# Mutations in a minibinder against ribonuclease VapC

The target was VapC, a ribonuclease of the kind found in toxin–antitoxin systems. The site was a mostly helical surface with exposed hydrophobic side chains among charged ones.

Target sequence: MNELTFVDTNVLVYCRDADERDKQPGAQAWLEALWRFRTGRVSIQVLAEYYVTVTRKLDPGLSVDRARADVATLRAWRPAALDYGALEAAWTIQNRHRLSWWDALIVAAAQRLGCRYLLSEDFQDRQRFEELEVINPFLHAPEKILGLP

Starting minibinder, 66 residues: SKLGPPLTFLKIGDVAVAVNRAIKAGDKKRTRKATIELQRLLKEFKRMDPDTYGHALEVVAFALSQ

A model of the two together, with the target as the first chain:
Amino acid sequence: MNELTFVDTNVLVYCRDADERDKQPGAQAWLEALWRFRTGRVSIQVLAEYYVTVTRKLDPGLSVDRARADVATLRAWRPAALDYGALEAAWTIQNRHRLSWWDALIVAAAQRLGCRYLLSEDFQDRQRFEELEVINPFLHAPEKILGLP
Amino acid sequence: SKLGPPLTFLKIGDVAVAVNRAIKAGDKKRTRKATIELQRLLKEFKRMDPDTYGHALEVVAFALSQ
């Protein structure tokens, strides 16, 4: 059984950020592995943050039509909705772990999707939220974590 | 090594956007060139990743509708 991995916004952004020469290959290797095995997951929040970042913050950035095509492509990862249940789950996580609101929403989405891993540079590497384990994609190769041949 | 190309699964969208832009610009030479590239990528994608080929076609339709 292939375990699911939730992908944080910045990991997606590194794949498009031409100025991040050191981080882009690692991010790309992770996303290629997750795509191949169909075990990558995202949320609507991640896609919305990605869109704003790549269209408004990167220089050079993506045009609107390319960013929207990226979002459409990532629909294959069954993005979690930001519904009221997501808010309630995030409140519980925020109280327990003292996270920012937006970080608590990310953790809540990953847990509600049943993810084993949260792929992120922004959380502490190897931190656990119950069954969910944070993996920094620039410290760990996908082959080792995912048990790939 | 230099900056890597866009991930393979994102490249279908990139080229479909390029086709749509060329059509909107009325640039027949550019439209033909981009369409040939899109057809090549779709054929390659169908061979290499057949389980997601239907989704790739949906992305192309989305891009061309913009």

Binder helix 1 lay against target Leu31, Trp35 and Thr73 and extended to a charged patch of Arg16, Asp65, Arg66 and Asp70. Binder helix 3 ran from target Arg38 past Ala76 and Ala72 to Arg68. All structures and outcomes here were computed, and none was measured in an assay. Each mutant was made from the running best and compared with it, and only improvements were carried forward.

## 1. Leu10→Glu

Leu10→Glu gave a far poorer predicted binder. In helix 1, the leucine had rested against target Arg16, Asp70 and Thr73, whereas the mutant could not be placed reliably. A carboxylate probably sacrificed nonpolar packing and may have been repelled by Asp70.

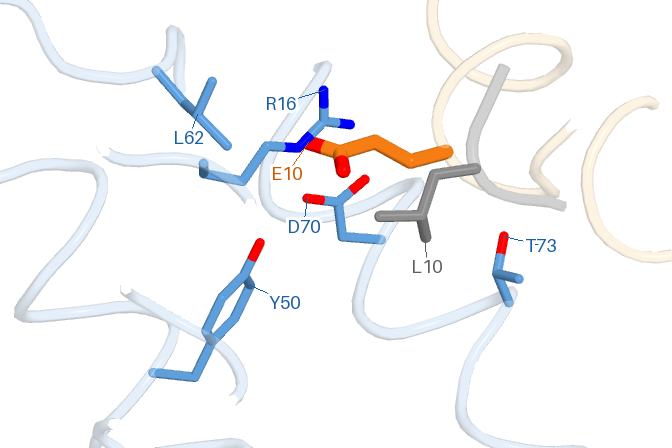
Leu10→Glu, with the old side chain in gray, the new one in orange and target residues, including Arg16, Asp70 and Thr73, in blue. In every panel, a dashed line is a polar contact in that particular model; the text counts only contacts that most of the models share.

## 2. Leu10→Ile

Leu10→Ile also came out far behind in the prediction, with no dependable binding arrangement. Isoleucine keeps leucine's size and hydrophobicity but branches nearer the backbone, suggesting that shape mattered here.

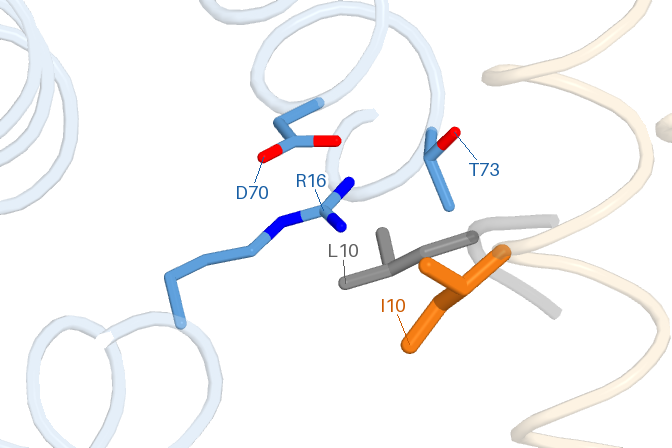
Leu10→Ile beside target Arg16, Asp70 and Thr73.

## 3. Val17→Leu

With Val17→Leu, the modelled interaction became much weaker. This helix 1 valine had sat against target Asp65 and Arg66, and the mutant's placement was uncertain. The longer leucine may have fitted that surface less well.

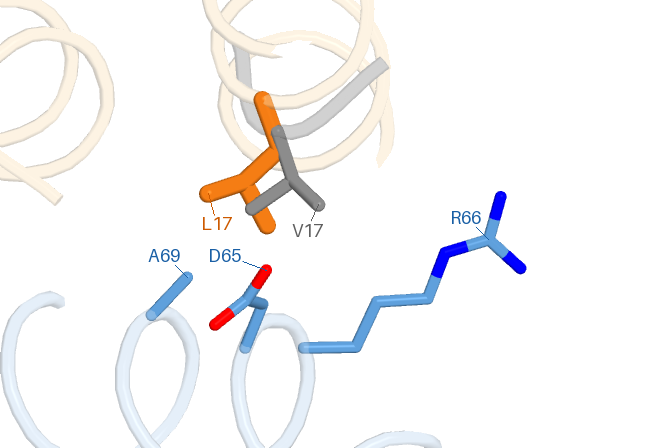
Val17→Leu near target Asp65, Arg66 and Ala69.

## 4. Asp49→Asn

Asp49→Asn improved the modelled interface and became the running best. The loop aspartate had hydrogen-bonded to target Trp35 and formed a salt bridge with Arg38, while the neutral asparagine only grazed Trp35. Binder Phe45 gained packing against that tryptophan, and binder Leu10 lost contact with target Arg16. The new aromatic contact may have outweighed these losses.

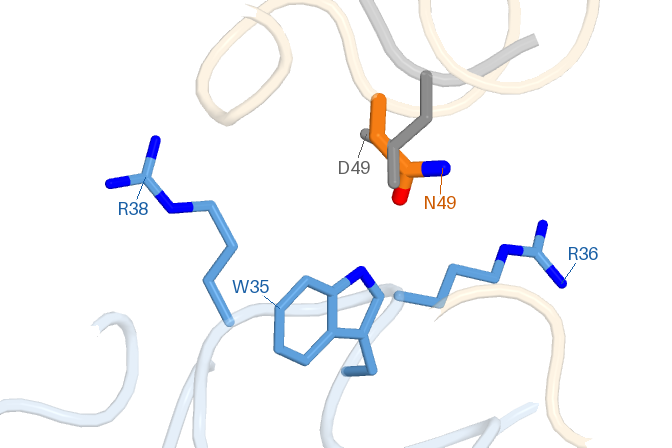
Asp49→Asn with target Trp35, Arg36 and Arg38.

## 5. Arg21→Asn

Arg21→Asn was expected to hurt binding. From helix 1, arginine had made a hydrogen bond to target Ser63 and a salt bridge with Asp65, which the shorter asparagine scarcely reached. Binder Thr8 also lost its backbone hydrogen bond to target Glu32. Which loss mattered was unclear.

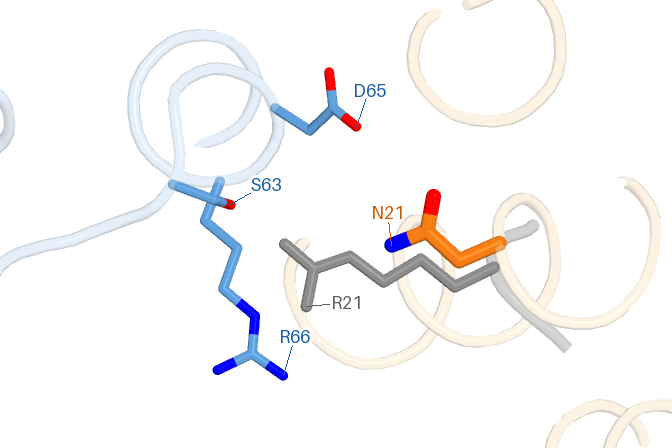
Arg21→Asn beside target Ser63, Asp65 and Arg66.

## 6. Leu3→Met

Leu3→Met left predicted binding about the same and was not kept. The loop leucine had no consistent partner, whereas methionine lay against target Arg16, Gly61 and Leu62. The added contact brought no evident benefit.

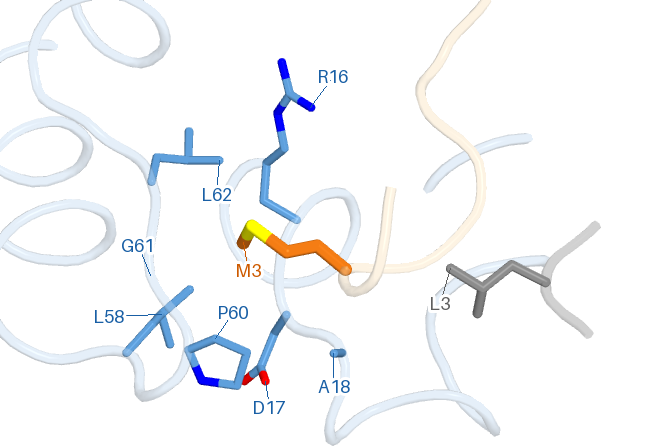
Leu3→Met among target residues including Arg16, Gly61 and Leu62.

## 7. Leu10→Val

The modelled interface deteriorated sharply with Leu10→Val. Leucine had contacted target Asp70 and Thr73, but no trustworthy arrangement emerged with valine. It is shorter and, like isoleucine, branches at the β-carbon, so it probably could not reproduce leucine's fit.

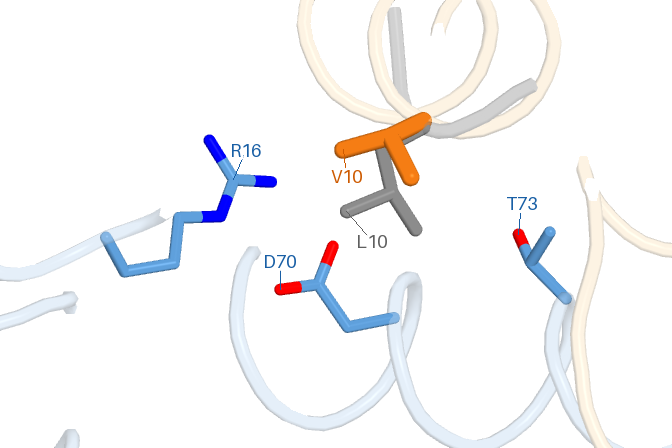
Leu10→Val near target Arg16, Asp70 and Thr73.

## 8. Val17→Gln

Val17→Gln was a much poorer predicted binder. Valine's packing against target Asp65 and Arg66 gave way to an uncertain placement. Together with the leucine result, this suggested a preference for a compact side chain over a longer one, polar or not.

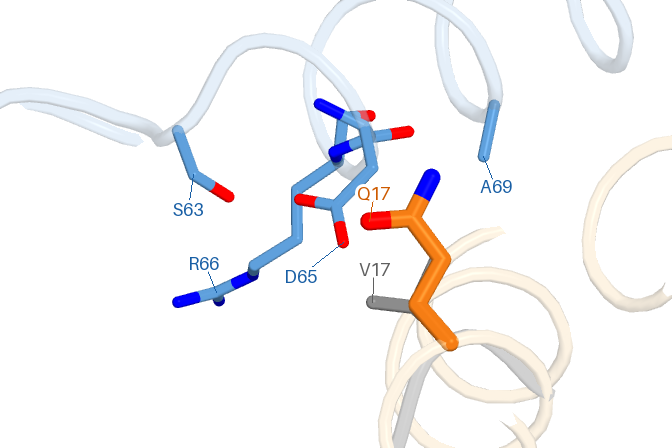
Val17→Gln with target Ser63, Asp65, Arg66 and Ala69.

## 9. Phe9→Val

Phe9→Val greatly weakened the modelled interaction. The ring had extended from helix 1 onto target Leu31 and Trp35, and without it the binder had no well-defined position. Valine was probably too small to cover this hydrophobic patch.

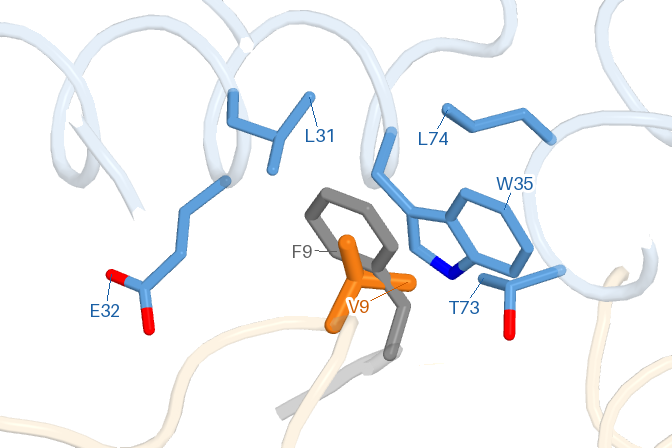
Phe9→Val among target residues including Leu31, Trp35 and Thr73.

## 10. Asp51→Asn

Asp51→Asn came out roughly level in the prediction and was not retained. This helix 3 residue still leaned on target Arg38 but lost its salt bridge to it, implying that the charge pair contributed little.

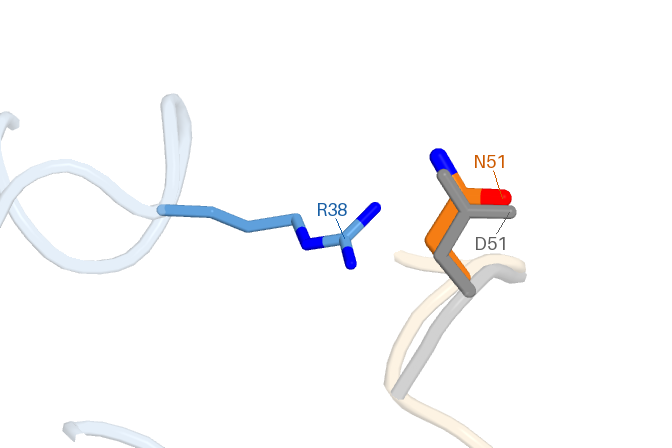
Asp51→Asn beside target Arg38.

## 11. Phe9→Leu

Phe9→Leu fell far behind the running best in the prediction. Phenylalanine had covered target Leu31 and Trp35, while the mutant could not be positioned with confidence. Since neither leucine nor valine substituted, the ring's size or flat aromatic face was probably needed.

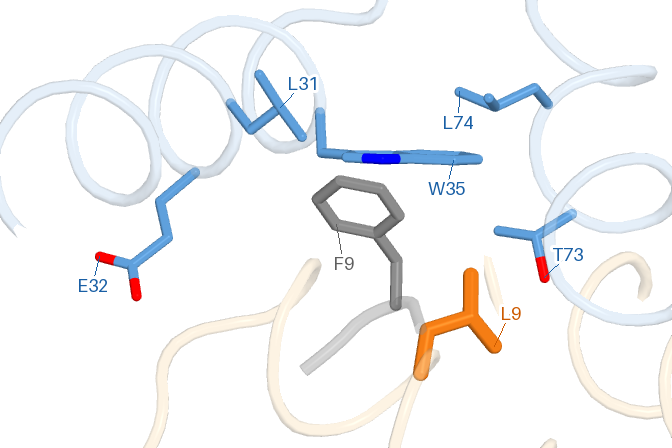
Phe9→Leu among target residues including Leu31, Trp35 and Leu74.

## 12. Gly13→Ser

Gly13→Ser was expected to hurt binding severely. Glycine in helix 1 had only brushed target Ala69, and the mutant yielded no reliable complex. So light a contact did not explain the result, although there may have been no room for a side chain.

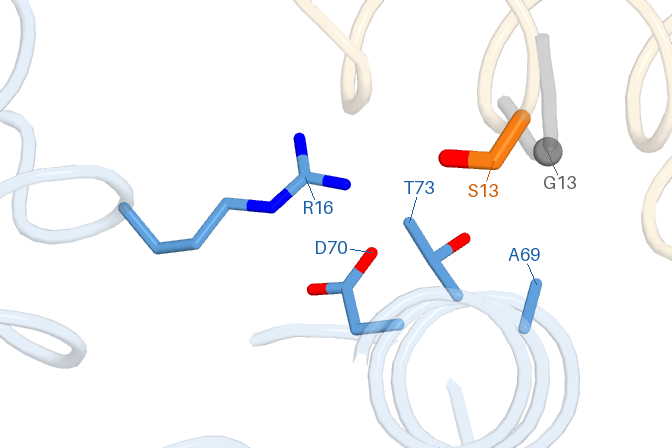
Gly13→Ser near target Arg16, Ala69, Asp70 and Thr73.

## 13. Pro6→Phe

Pro6→Phe produced a far better predicted binder and became the running best. Early in helix 1, proline had made only glancing contact with target Glu32. Phenylalanine nestled against target Leu31, Glu32, Trp35 and Leu74, with a backbone hydrogen bond to Glu32, and plausibly filled out an underused hydrophobic patch.

The binder also shifted. Its Gly4 gained a backbone hydrogen bond to target Glu32 as its Thr8 lost one. Binder Pro5 met target Trp35, binder Leu10 regained target Arg16, and binder Leu7 left target Cys15 and Leu31.

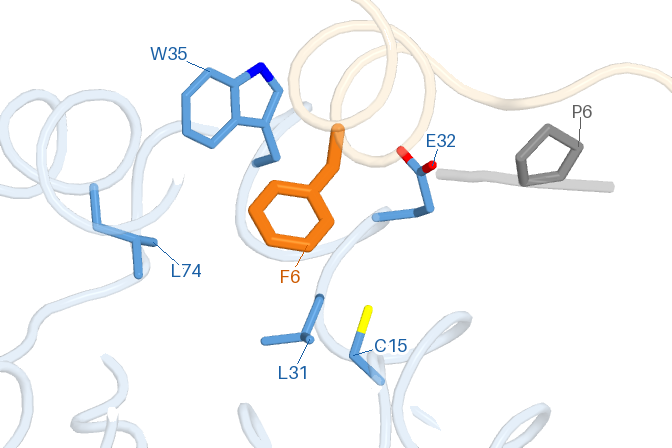
Pro6→Phe with target Cys15, Leu31, Glu32, Trp35 and Leu74.

## 14. Asp14→Asn

Asp14→Asn made the modelled interaction much weaker. The helix 1 aspartate had formed salt bridges with target Arg16 and Arg66, despite the like charge of nearby Asp70. The similarly sized but neutral asparagine left the placement uncertain, pointing to a need for negative charge.

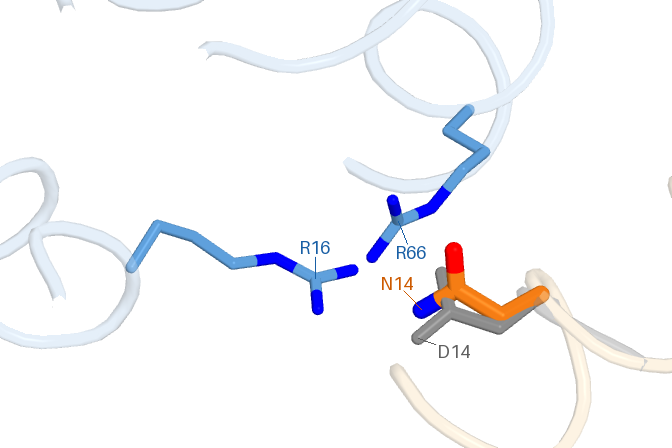
Asp14→Asn beside target Arg16 and Arg66.

## 15. Pro5→Ser

With Pro5→Ser, the modelled interface deteriorated greatly. At the start of helix 1, proline's packing against target Trp35 was replaced by a backbone hydrogen bond to Glu32. Binder Asn49 lost a hydrogen bond it had by then formed to target Trp35, and binder Val59 parted from target Ala69. Proline's nonpolar ring, and perhaps its rigidity, seemed more valuable than the new bond.

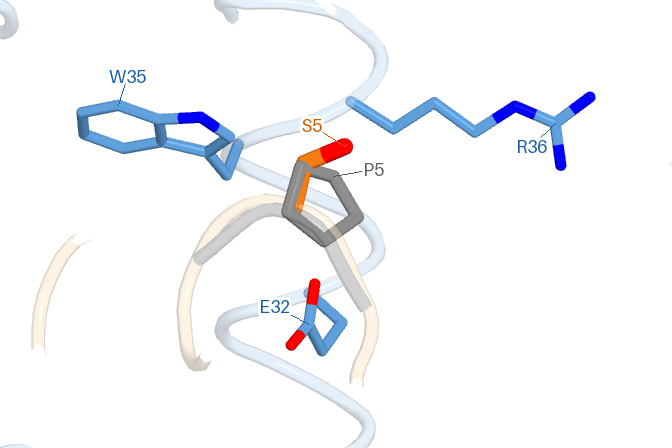
Pro5→Ser near target Glu32, Trp35 and Arg36.

## 16. Asp14→Trp

Asp14→Trp came out far behind in the prediction. Tryptophan lay against target Arg66, but the salt bridges were gone. In helix 3, binder His55 lost its hydrogen bond to the target Thr73 backbone, and binder Val59 lost target Ala69. As with asparagine, the missing charge was a likely cause.

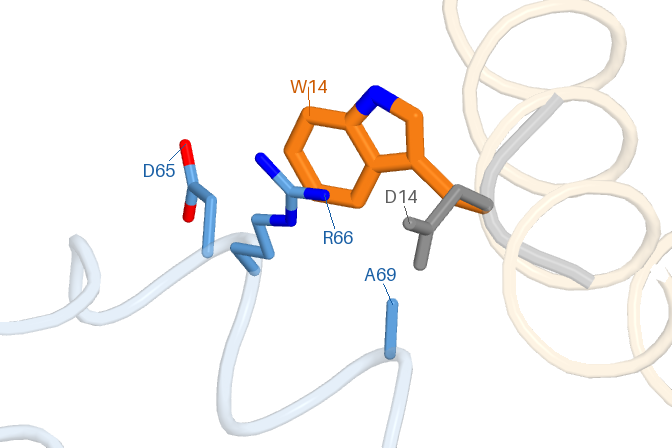
Asp14→Trp with target Asp65, Arg66 and Ala69.

## 17. Arg21→Asp

Arg21→Asp made little difference to predicted binding and was not kept. Arginine's bonds to target Ser63 and Asp65 gave way to a like charge near Asp65. Binder Gln66 gained contact with that aspartate, while binder Phe62 lost target Ala72. These contacts did not explain why charge reversal was tolerated when asparagine, in an earlier background, was not.

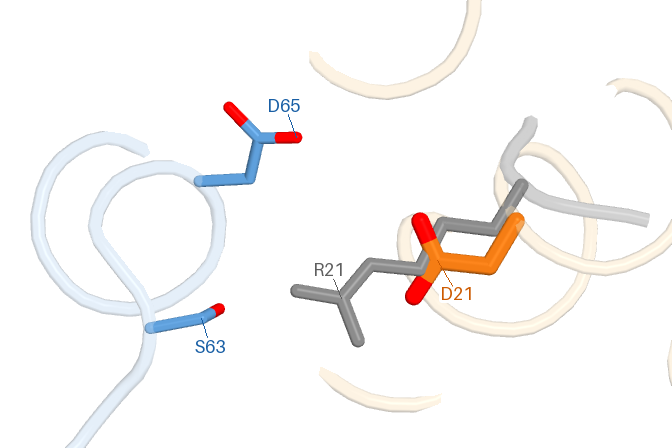
Arg21→Asp beside target Ser63 and Asp65.

## 18. Thr52→His

Thr52→His strengthened the modelled interaction and became the running best. Both side chains reached from helix 3 to target Trp35, but histidine's ring may have offered a broader surface. Binder His55 gained target Arg75 while losing its bond to the Thr73 backbone. Binder Gln66 settled against target Asp65 and hydrogen-bonded to its backbone, and binder Asp51 lost packing against target Arg38.

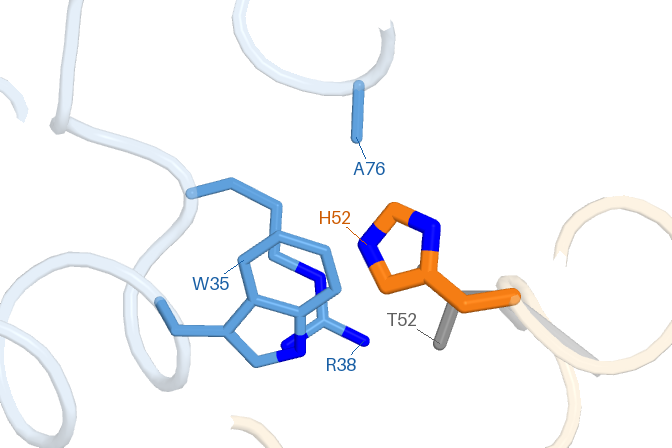
Thr52→His near target Trp35, Arg38 and Ala76.

## 19. Val17→Leu

In this background, Val17→Leu again gave a poorer predicted binder. Leucine kept valine's contacts with target Asp65 and Arg66, and binder Glu58 gained a salt bridge with target Arg75. However, binder Arg21 and Gln66 lost their respective hydrogen bonds to target Ser63 and Asp65, and binder Val59 lost target Ala69. The extra length may have nudged this end of the interface apart.

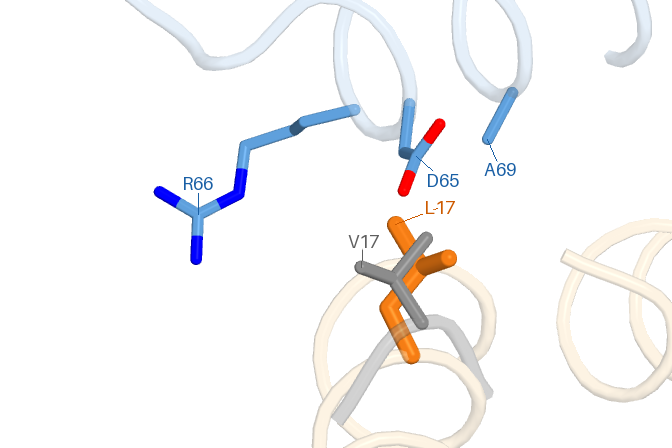
Val17→Leu with target Asp65, Arg66 and Ala69.

## The best design and what the target favored

The best design carried Pro6→Phe + Asp49→Asn + Thr52→His. It was a far better predicted binder than the start, with a confidently modelled interface.

Final sequence: SKLGPFLTFLKIGDVAVAVNRAIKAGDKKRTRKATIELQRLLKEFKRMNPDHYGHALEVVAFALSQ

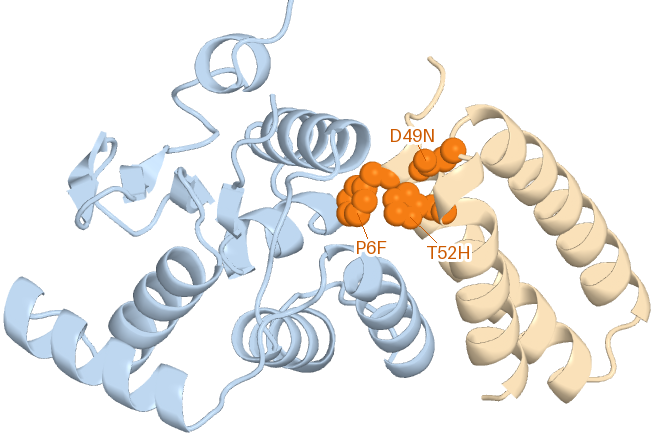
The final complex, with the target in pale blue, the binder in pale orange and side chains that differ from the start as orange spheres.

The predictions favored covering the target's hydrophobic patch around Leu31, Trp35 and Leu74 with rings: phenylalanine at binder positions 6 and 9, proline at 5 and histidine at 52, with a neutral asparagine nearby at 49. Further along binder helix 1, they favored leucine at 10, glycine at 13, a compact valine at 17 and a negatively charged aspartate at 14 facing target Arg16 and Arg66.

They disfavored smaller aliphatic residues at binder position 9, β-branched or acidic ones at 10, serine at 5 or 13, longer side chains at 17 and loss of charge at 14. The salt bridges from binder positions 21 and 51 appeared less important, although asparagine at 21 was expected to hurt.